The surface this nanobody covers is a patch of strands bordered by loops, where oily and charged side chains lie next to one another. It belongs to our target, a YopX protein domain-containing protein from Chlamydiia.

Here is the target sequence: MNITHYTGYFHDGTLLKIDHRDNRIVFTLESAEVDPLEIGDKSILSQSNTLFGKLHLNEIKSIKVDPQPCKKMLCKTHDSGEILDLEVSSGKIFLLISWADYPPKPETNDVSSIEIEAEHIYWENMPSAKGYKFRR

And here is the starting nanobody: QVKLEESGGGLVQAGRSLRLSCAASEHLLRIFLMGWFRQAPGKERESVAVIIIRIGETSYADSVKGRFTISRDNAKKTLYLQMNSLKPEDTAVYYCAALKRPRREFDSWGQGTQVTVSS

Predicted starting complex, target first:
């Protein structure tokens, strides 16, 4: 699935998780609710009619976080983020995030622009993910 | 709005355990965040625990860390709060809350269930 054709659905979506290890970043993202009639293949949508999955960035070349530059490992410092804009091109992504924290944490109004250059960028679509791992 | 109904409250001796349940009117994967709040007489309502439903990430108030566990069963439309090692200070009305979209304020609340912890 080529995510560049679907990035518009991520406006008002959610940044759920950031995993940054070594030279690799993975964003767990969920789109806003999609009208199934706008999608030719309904099987790409989750039970909630969203695009849910992971954006993989391998062999990171640069990371810019504005207005607060992040010089080290990129990490999620807030509970979640609303995606205001997502752009994906060959070798580059841009994310504009309005951060959110939930009780017991105090509220936040932080906004970040995240720009990453990487050698390989691809989307892992996860429409069948349950989002919960029940332990016995 | 999601309809929420708590159960499992009651009178319990200090040091014992209690499990609260919250029934939701829809499948939990349609809800972004759920949580438990509590309000003791004469005090402001406070957060106890929250969970991001899609990914299972949890957060707890310092006063309950290590004693309370939030969990859910998405298919059963049920949120839980396991309360161990209860103290008299845990006496409160406990509320289930839900937030359908990432926002600052929870938009659905249950009616509350009373938990009373005796010495």
């Amino acid at each position: 699935m080529n995510i560049t054709h679907y990035t518009g659905y991520f406006h008002d979506g959610t940044l759920l998780k950031i995993d940054h290890r070594d030279n690799r970043i993975v964003f767990t993202l969920e789109s806003a609710e999609v009208d199934p009639l706008e999608i030719g293949d309904k099987s790409i949508l989750s039970q909630s009619n969203t695009l849910f999955g992971k954006l993989h960035l391998n062999e990171i070349k640069s990371i810019k976080v504005d207005p607060q530059p992040c010089k080290k490992m990129l990490c999620k410092t807030h509970d979640s983020g609303e995606i205001l804009d997502l752009e994906v091109s060959s070798g580059k992504i841009f994310l504009l995030i309005s951060w959110a924290d939930y009780p017991p944490k105090p509220e936040t109004n932080d906004v970040s622009s995240i720009e990453i250059e990487a050698e390989h960028i691809y989307w892992e679509n996860m429409p069948s993910a349950k989002g919960y791992k029940f332990r016995r | 709005q999601v309809k929420l109904e708590e159960s499992g409250g009651g009178l319990v001796q200090a040091g014992r355990s209690l499990r609260l349940s919250c029934a939701a009117s829809e499948h939990l994967l349609r809800i972004f965040l759920m949580g438990w709040f509590r309000q003791a007489p004469g005090k402001e309502r406070e957060s106890v625990a929250v969970i991001i439903i899609r990914i299972g990430e949890t957060s707890y108030a310092d006063s309950v860390k290590g004693r309370f566990t939030i969990s859910r069963d998405n298919a059963k439309k049920t949120l839980y709060l396991q309360m161990n090692s209860l103290k008299p200070e845990d006496t409160a009305v406990y509320y289930c809350a839900a937030l359908k979209r990432p926002r600052r304020e929870f938009d659905s609340w249950g009616q509350g269930t009373q938990v009373t912890v005796s010495s």

Nothing here is measured at the bench: every structure and every effect comes from computation. Residues are numbered sequentially along each chain, without an antibody numbering scheme. Each design is built on the running best and compared with it, beginning with the starting nanobody.

We begin in CDR1 with L33V, which is predicted to diminish binding. The binder's Leu33 rests against the target's Tyr102, and with valine there, the nanobody can no longer be placed reliably. Valine is shorter and branches close to the backbone, so it may fail to reach the ring.

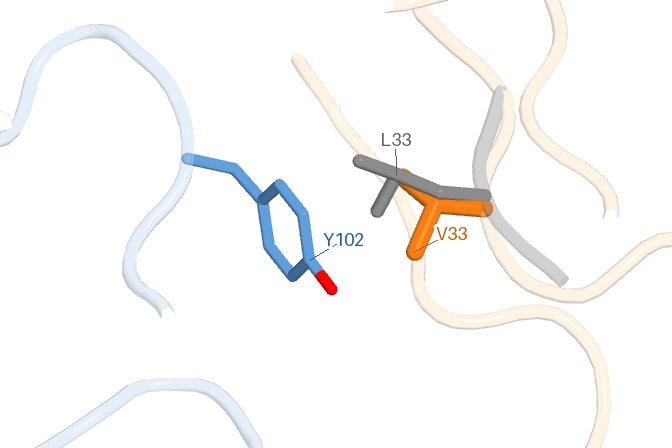
L33V beside the target's Tyr102, with the old side chain in gray, the new one in orange and target residues in blue. Here and below, any dashes link polar atoms that lie close in one sampled model; some don't hold up in repeat predictions, and the text doesn't count them.

I52W, in CDR2, is predicted to be tolerated, with about the same outcome as before. The binder's Ile52 only grazes the target's Leu16, whereas tryptophan lies against the target's Asp79 and Tyr102. The nanobody shifts, and its Arg101 gains a salt bridge to the target's Glu33. But its Arg54 stops packing against the target's Leu16, and its Arg104 loses a hydrogen bond to the backbone of the target's Thr108. Gains and losses seem to cancel, and we keep isoleucine.

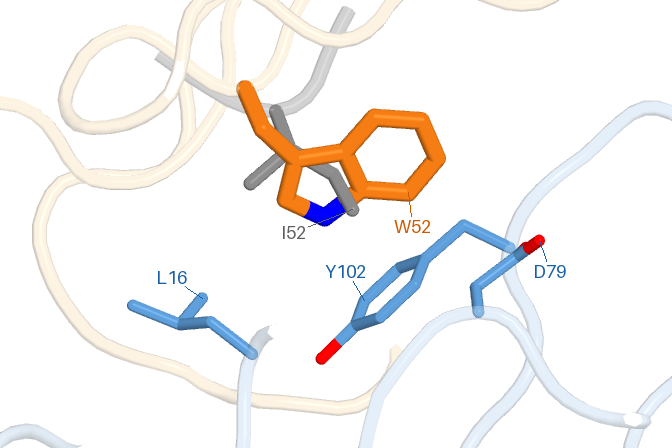
I52W with the target's Leu16, Asp79 and Tyr102.

With I53Y/P102L/R103T, the modelled interaction gets much weaker. In CDR3, the binder's Pro102 sits against the target's Thr14, while its Ile53 and Arg103 just brush the target's Gly131 and Tyr102, respectively. The variant has no dependable placement. Removing proline may loosen the loop, but we cannot separate the three substitutions.

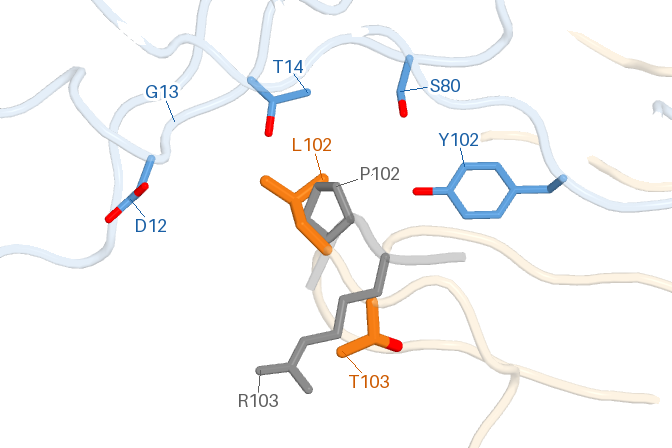
P102L and R103T near the target's Thr14, Ser80 and Tyr102.

P102K/R104S/F106I, all in CDR3, is expected to be a weaker binder. Besides the proline, it replaces Arg104, which lies along the target's Glu107 and hydrogen-bonds to its Thr108 and Asn109, and Phe106, which covers the target's Pro103. No convincing complex emerges. Serine lacks arginine's reach and isoleucine lacks a flat ring, so several losses could contribute.

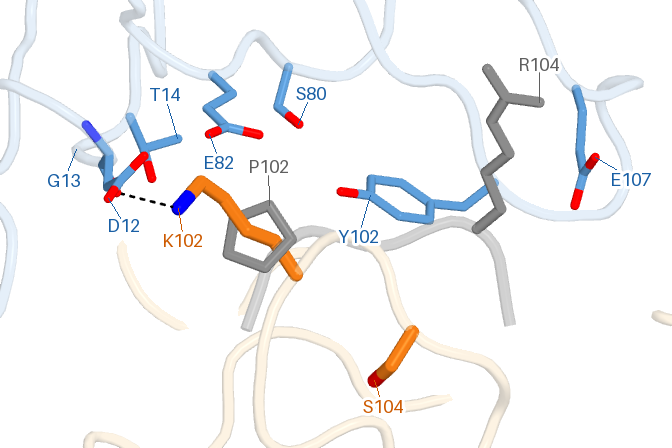
P102K and R104S near the target's Thr14, Tyr102 and Glu107.

L29W/I53Q/R54I is predicted to be harmful. The binder's Leu29 and Ile53 make only glancing contacts, but its Arg54 lies against the target's Leu16 and Phe52, forms a salt bridge with its Glu30 and hydrogen-bonds to its Ala129 backbone. Where the variant sits is uncertain. Isoleucine cannot supply those polar interactions, which makes R54I a plausible cause, though it is not tested alone.

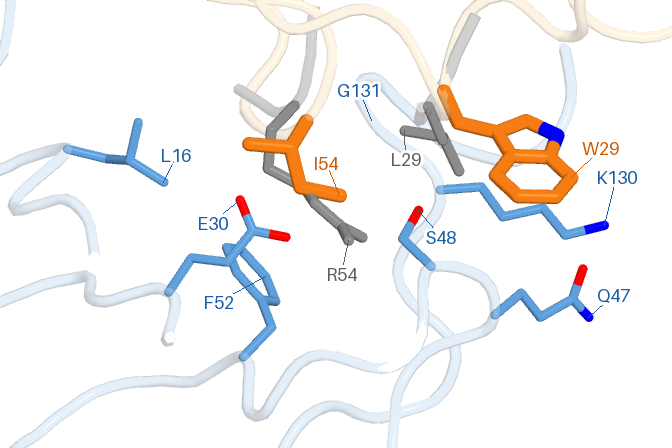
R54I and L29W among the target's Leu16, Glu30, Gln47, Ser48 and Phe52.

V50D weakens the modelled interaction. The binder's Val50, in CDR2, sits at the edge of the target's Pro103, and the aspartate version finds no reliable fit. A proline ring offers nothing to compensate a charge, so burying a carboxylate here is probably costly.

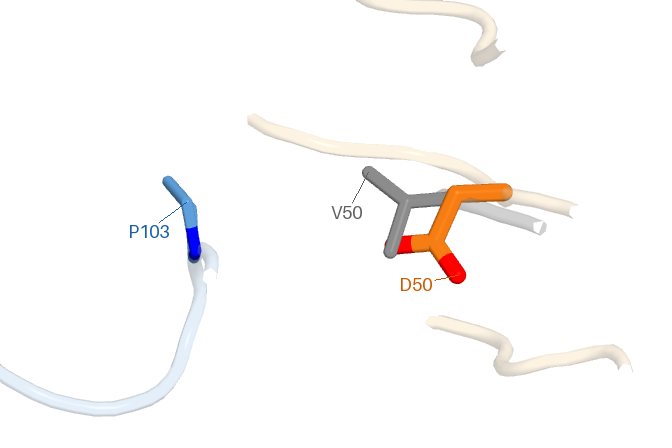
V50D next to the target's Pro103.

Back in CDR1, F32V is predicted to be damaging. The binder's Phe32 spans the target's Thr14, Leu16 and Tyr102, and with valine the complex becomes uncertain. A small side chain presumably cannot fill the space that the ring occupies between them.

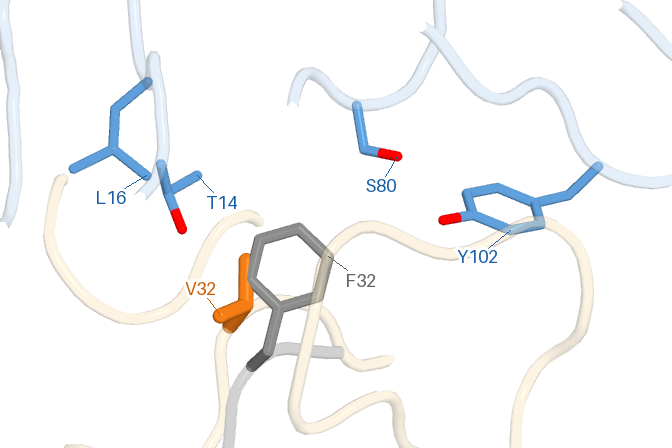
F32V with the target's Thr14, Leu16, Ser80 and Tyr102.

R103S, in CDR3, is predicted to boost binding. Arginine and serine both merely skim the target's Tyr102, so the local contacts do not explain the gain. Elsewhere, the binder's Arg54 picks up a hydrogen bond to the target's Ser46. Perhaps shedding a long, underused side chain lets the nanobody settle. This becomes the running best.

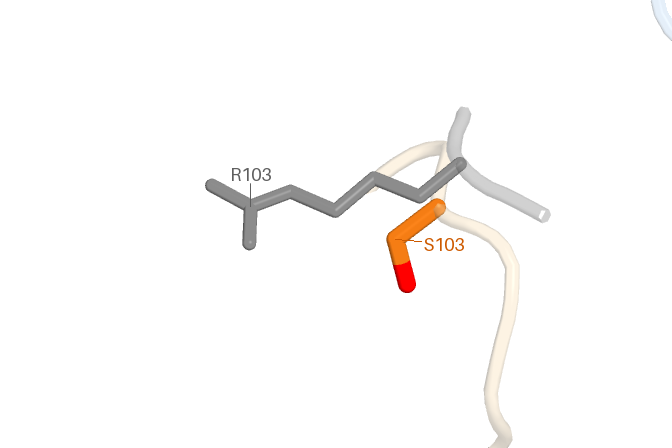
R103S, with no target residue close enough to be drawn.

F32Y/I55M/P102K is expected to be a far weaker binder. In the running best, Phe32 meets the target's Tyr102, Ile55 meets the target's Leu16, and Pro102 now only brushes the surface. The variant cannot be positioned with confidence. An added hydroxyl, a more flexible chain or a charge in place of proline could each be responsible.

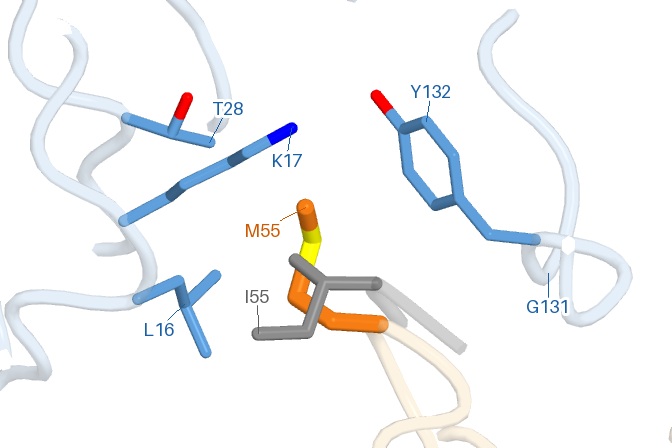
I55M near the target's Leu16, Lys17 and Thr28.

L29I/R54V/I55R is predicted to diminish binding sharply. By now the backbone of the binder's Leu29 hydrogen-bonds to the target's Ser48, and its Arg54 engages the target's Leu16, Glu30, Ser46 and Phe52, with backbone bonds to Gly131 and Tyr132 as well. No trustworthy arrangement is found for the variant. Valine gives up the salt bridge, and arginine at 55 brings a charge toward the target's oily Leu16; either may matter.

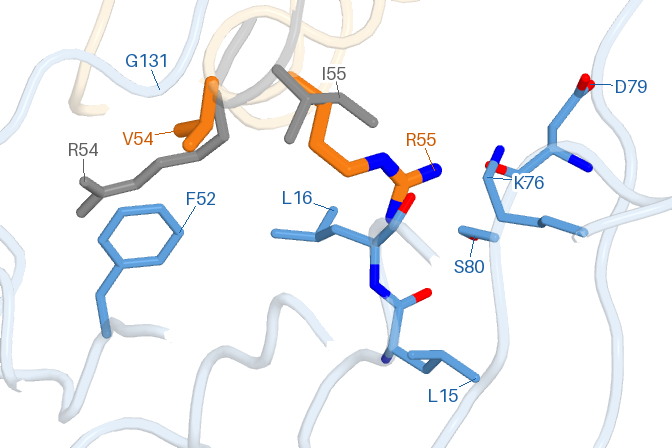
R54V and I55R laid onto the earlier design's pose, near the target's Leu16, Phe52, Lys76 and Asp79.

E57D, in CDR2, is predicted to be advantageous. The binder's glutamate forms a salt bridge with the target's Lys76, and aspartate keeps it while also pairing with the target's Lys17. The binder's framework Ser47 also gains a hydrogen bond to the backbone of the target's Pro103. The shorter chain seems to hold the same charge in a better spot, and we carry it forward.

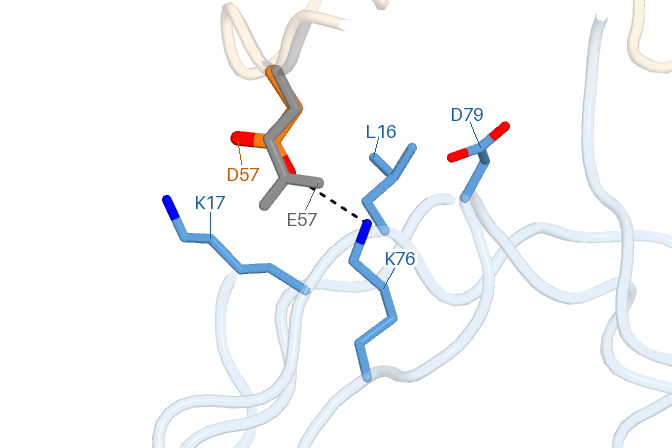
E57D with the target's Lys17 and Lys76.

For L29Q/L33N/P102T, the modelled interaction gets far weaker. The binder's Leu29 and Pro102 are only lightly engaged, while its Leu33 still leans on the target's Tyr102. All three become polar, and the placement turns unreliable. Losing the leucine against that ring would fit what we saw with L33V, though the blame may be shared.

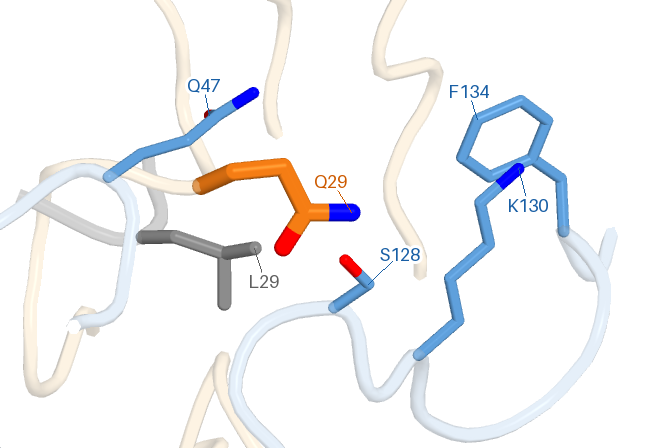
L29Q near the target's Gln47, Ser128, Lys130 and Phe134.

L28D, in CDR1, is predicted to be helpful. Neither leucine nor aspartate keeps a lasting contact with the target. The changes appear in the binder's framework, where Ser71 now meets the target's Phe134, and Asn74 rests against the target's Gly131 and hydrogen-bonds to its backbone. The effect looks indirect, perhaps through the shape of the loop. This is our new running best.

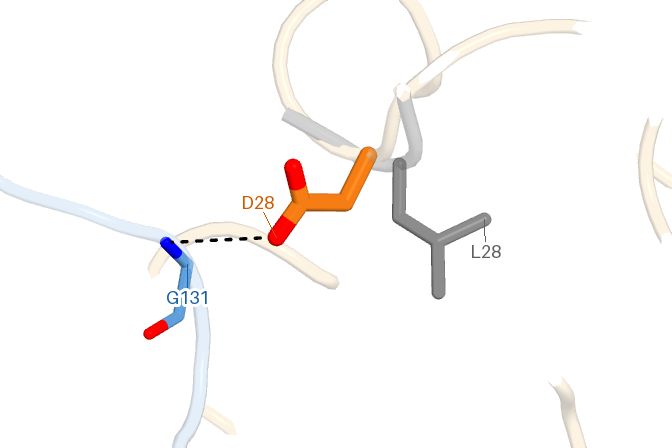
L28D with the target's Gly131.

R104M is predicted to be severely damaging. The binder's Arg104 now hydrogen-bonds to the backbone of the target's Asp101 and Lys105 and lies along its Pro103, Pro106 and Glu107. Methionine holds no persistent contact. The binder's Arg54 and Leu99 gain packing against the target's Glu30 and Tyr102, respectively, but its Leu29 loses the bond to the target's Ser48. Methionine is long but cannot donate side-chain hydrogen bonds, which suggests that arginine's polar tip is what holds this target loop.

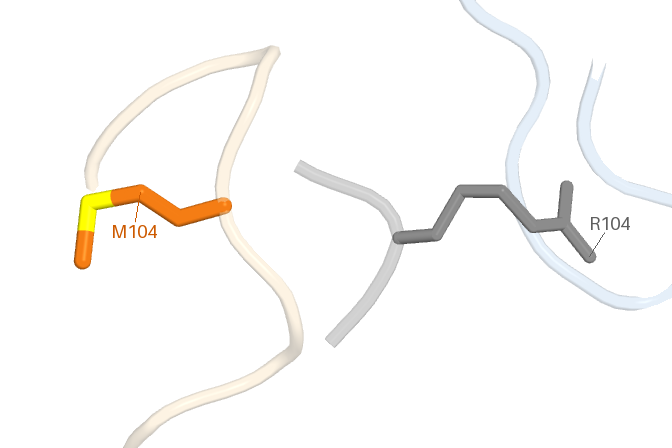
R104M with the old binder laid onto the new pose, and no target residue close enough to be drawn.

I53L/L99T/D107S is expected to be a stronger binder. The binder's Ile53 shares a backbone hydrogen bond with the target's Tyr132, which leucine only grazes. Positions 99 and 107, in CDR3, have no sustained target contact before or after. The binder's Val50 closes against the target's Pro103, while its Asn74 stops packing against the target's Gly131. These contacts do not clearly explain the gain, and no single substitution can take the credit. All three are kept.

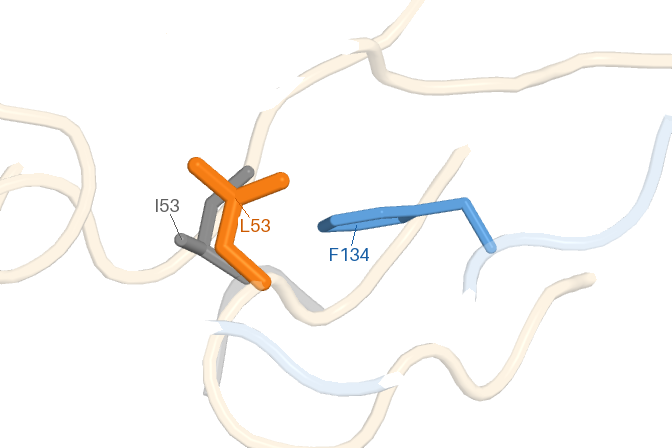
I53L near the target's Phe134.

That makes the overall best L28D/I53L/E57D/L99T/R103S/D107S, which has a confidently modelled interface and is predicted to bind far better than the starting nanobody.

Here is its sequence: QVKLEESGGGLVQAGRSLRLSCAASEHDLRIFLMGWFRQAPGKERESVAVIILRIGDTSYADSVKGRFTISRDNAKKTLYLQMNSLKPEDTAVYYCAATKRPSREFSSWGQGTQVTVSS

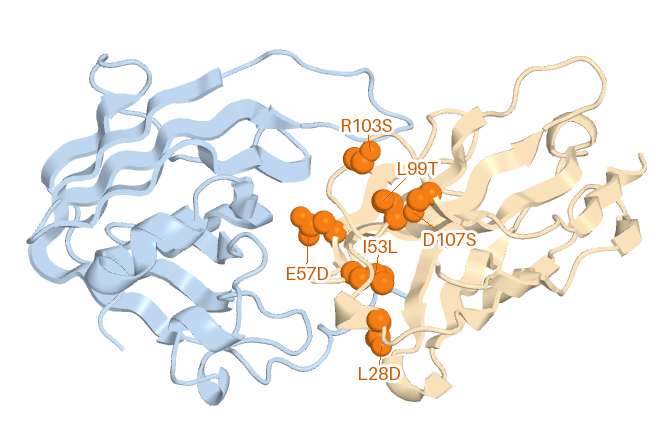
The whole final complex, with the target in pale blue, the binder in pale orange and the side chains that differ from the start as orange spheres.

So what does this target want? The predictions favor sizeable hydrophobic side chains over its Thr14, Leu16 and Tyr102. The binder's Phe32 and Leu33 have the clearest support, with Ile52 and Ile55 completing the patch. Against the target's Pro103, they favor a nonpolar residue such as the binder's Val50.

Around that core, they favor arginine at binder position 104 to hydrogen-bond to the backbone of the target's Asp101 and Lys105, and aspartate at 57 facing the target's Lys76. Arginine at 54, paired with the target's Glu30, and proline at 102 also look worth keeping, although both are only ever replaced alongside other residues. At binder positions 28 and 103, which make little direct contact, aspartate and serine are preferred. What the predictions advise against is shrinking the binder's Phe32 or Leu33, putting a negative charge at its position 50, or trading its Arg104 for a side chain that cannot make those hydrogen bonds.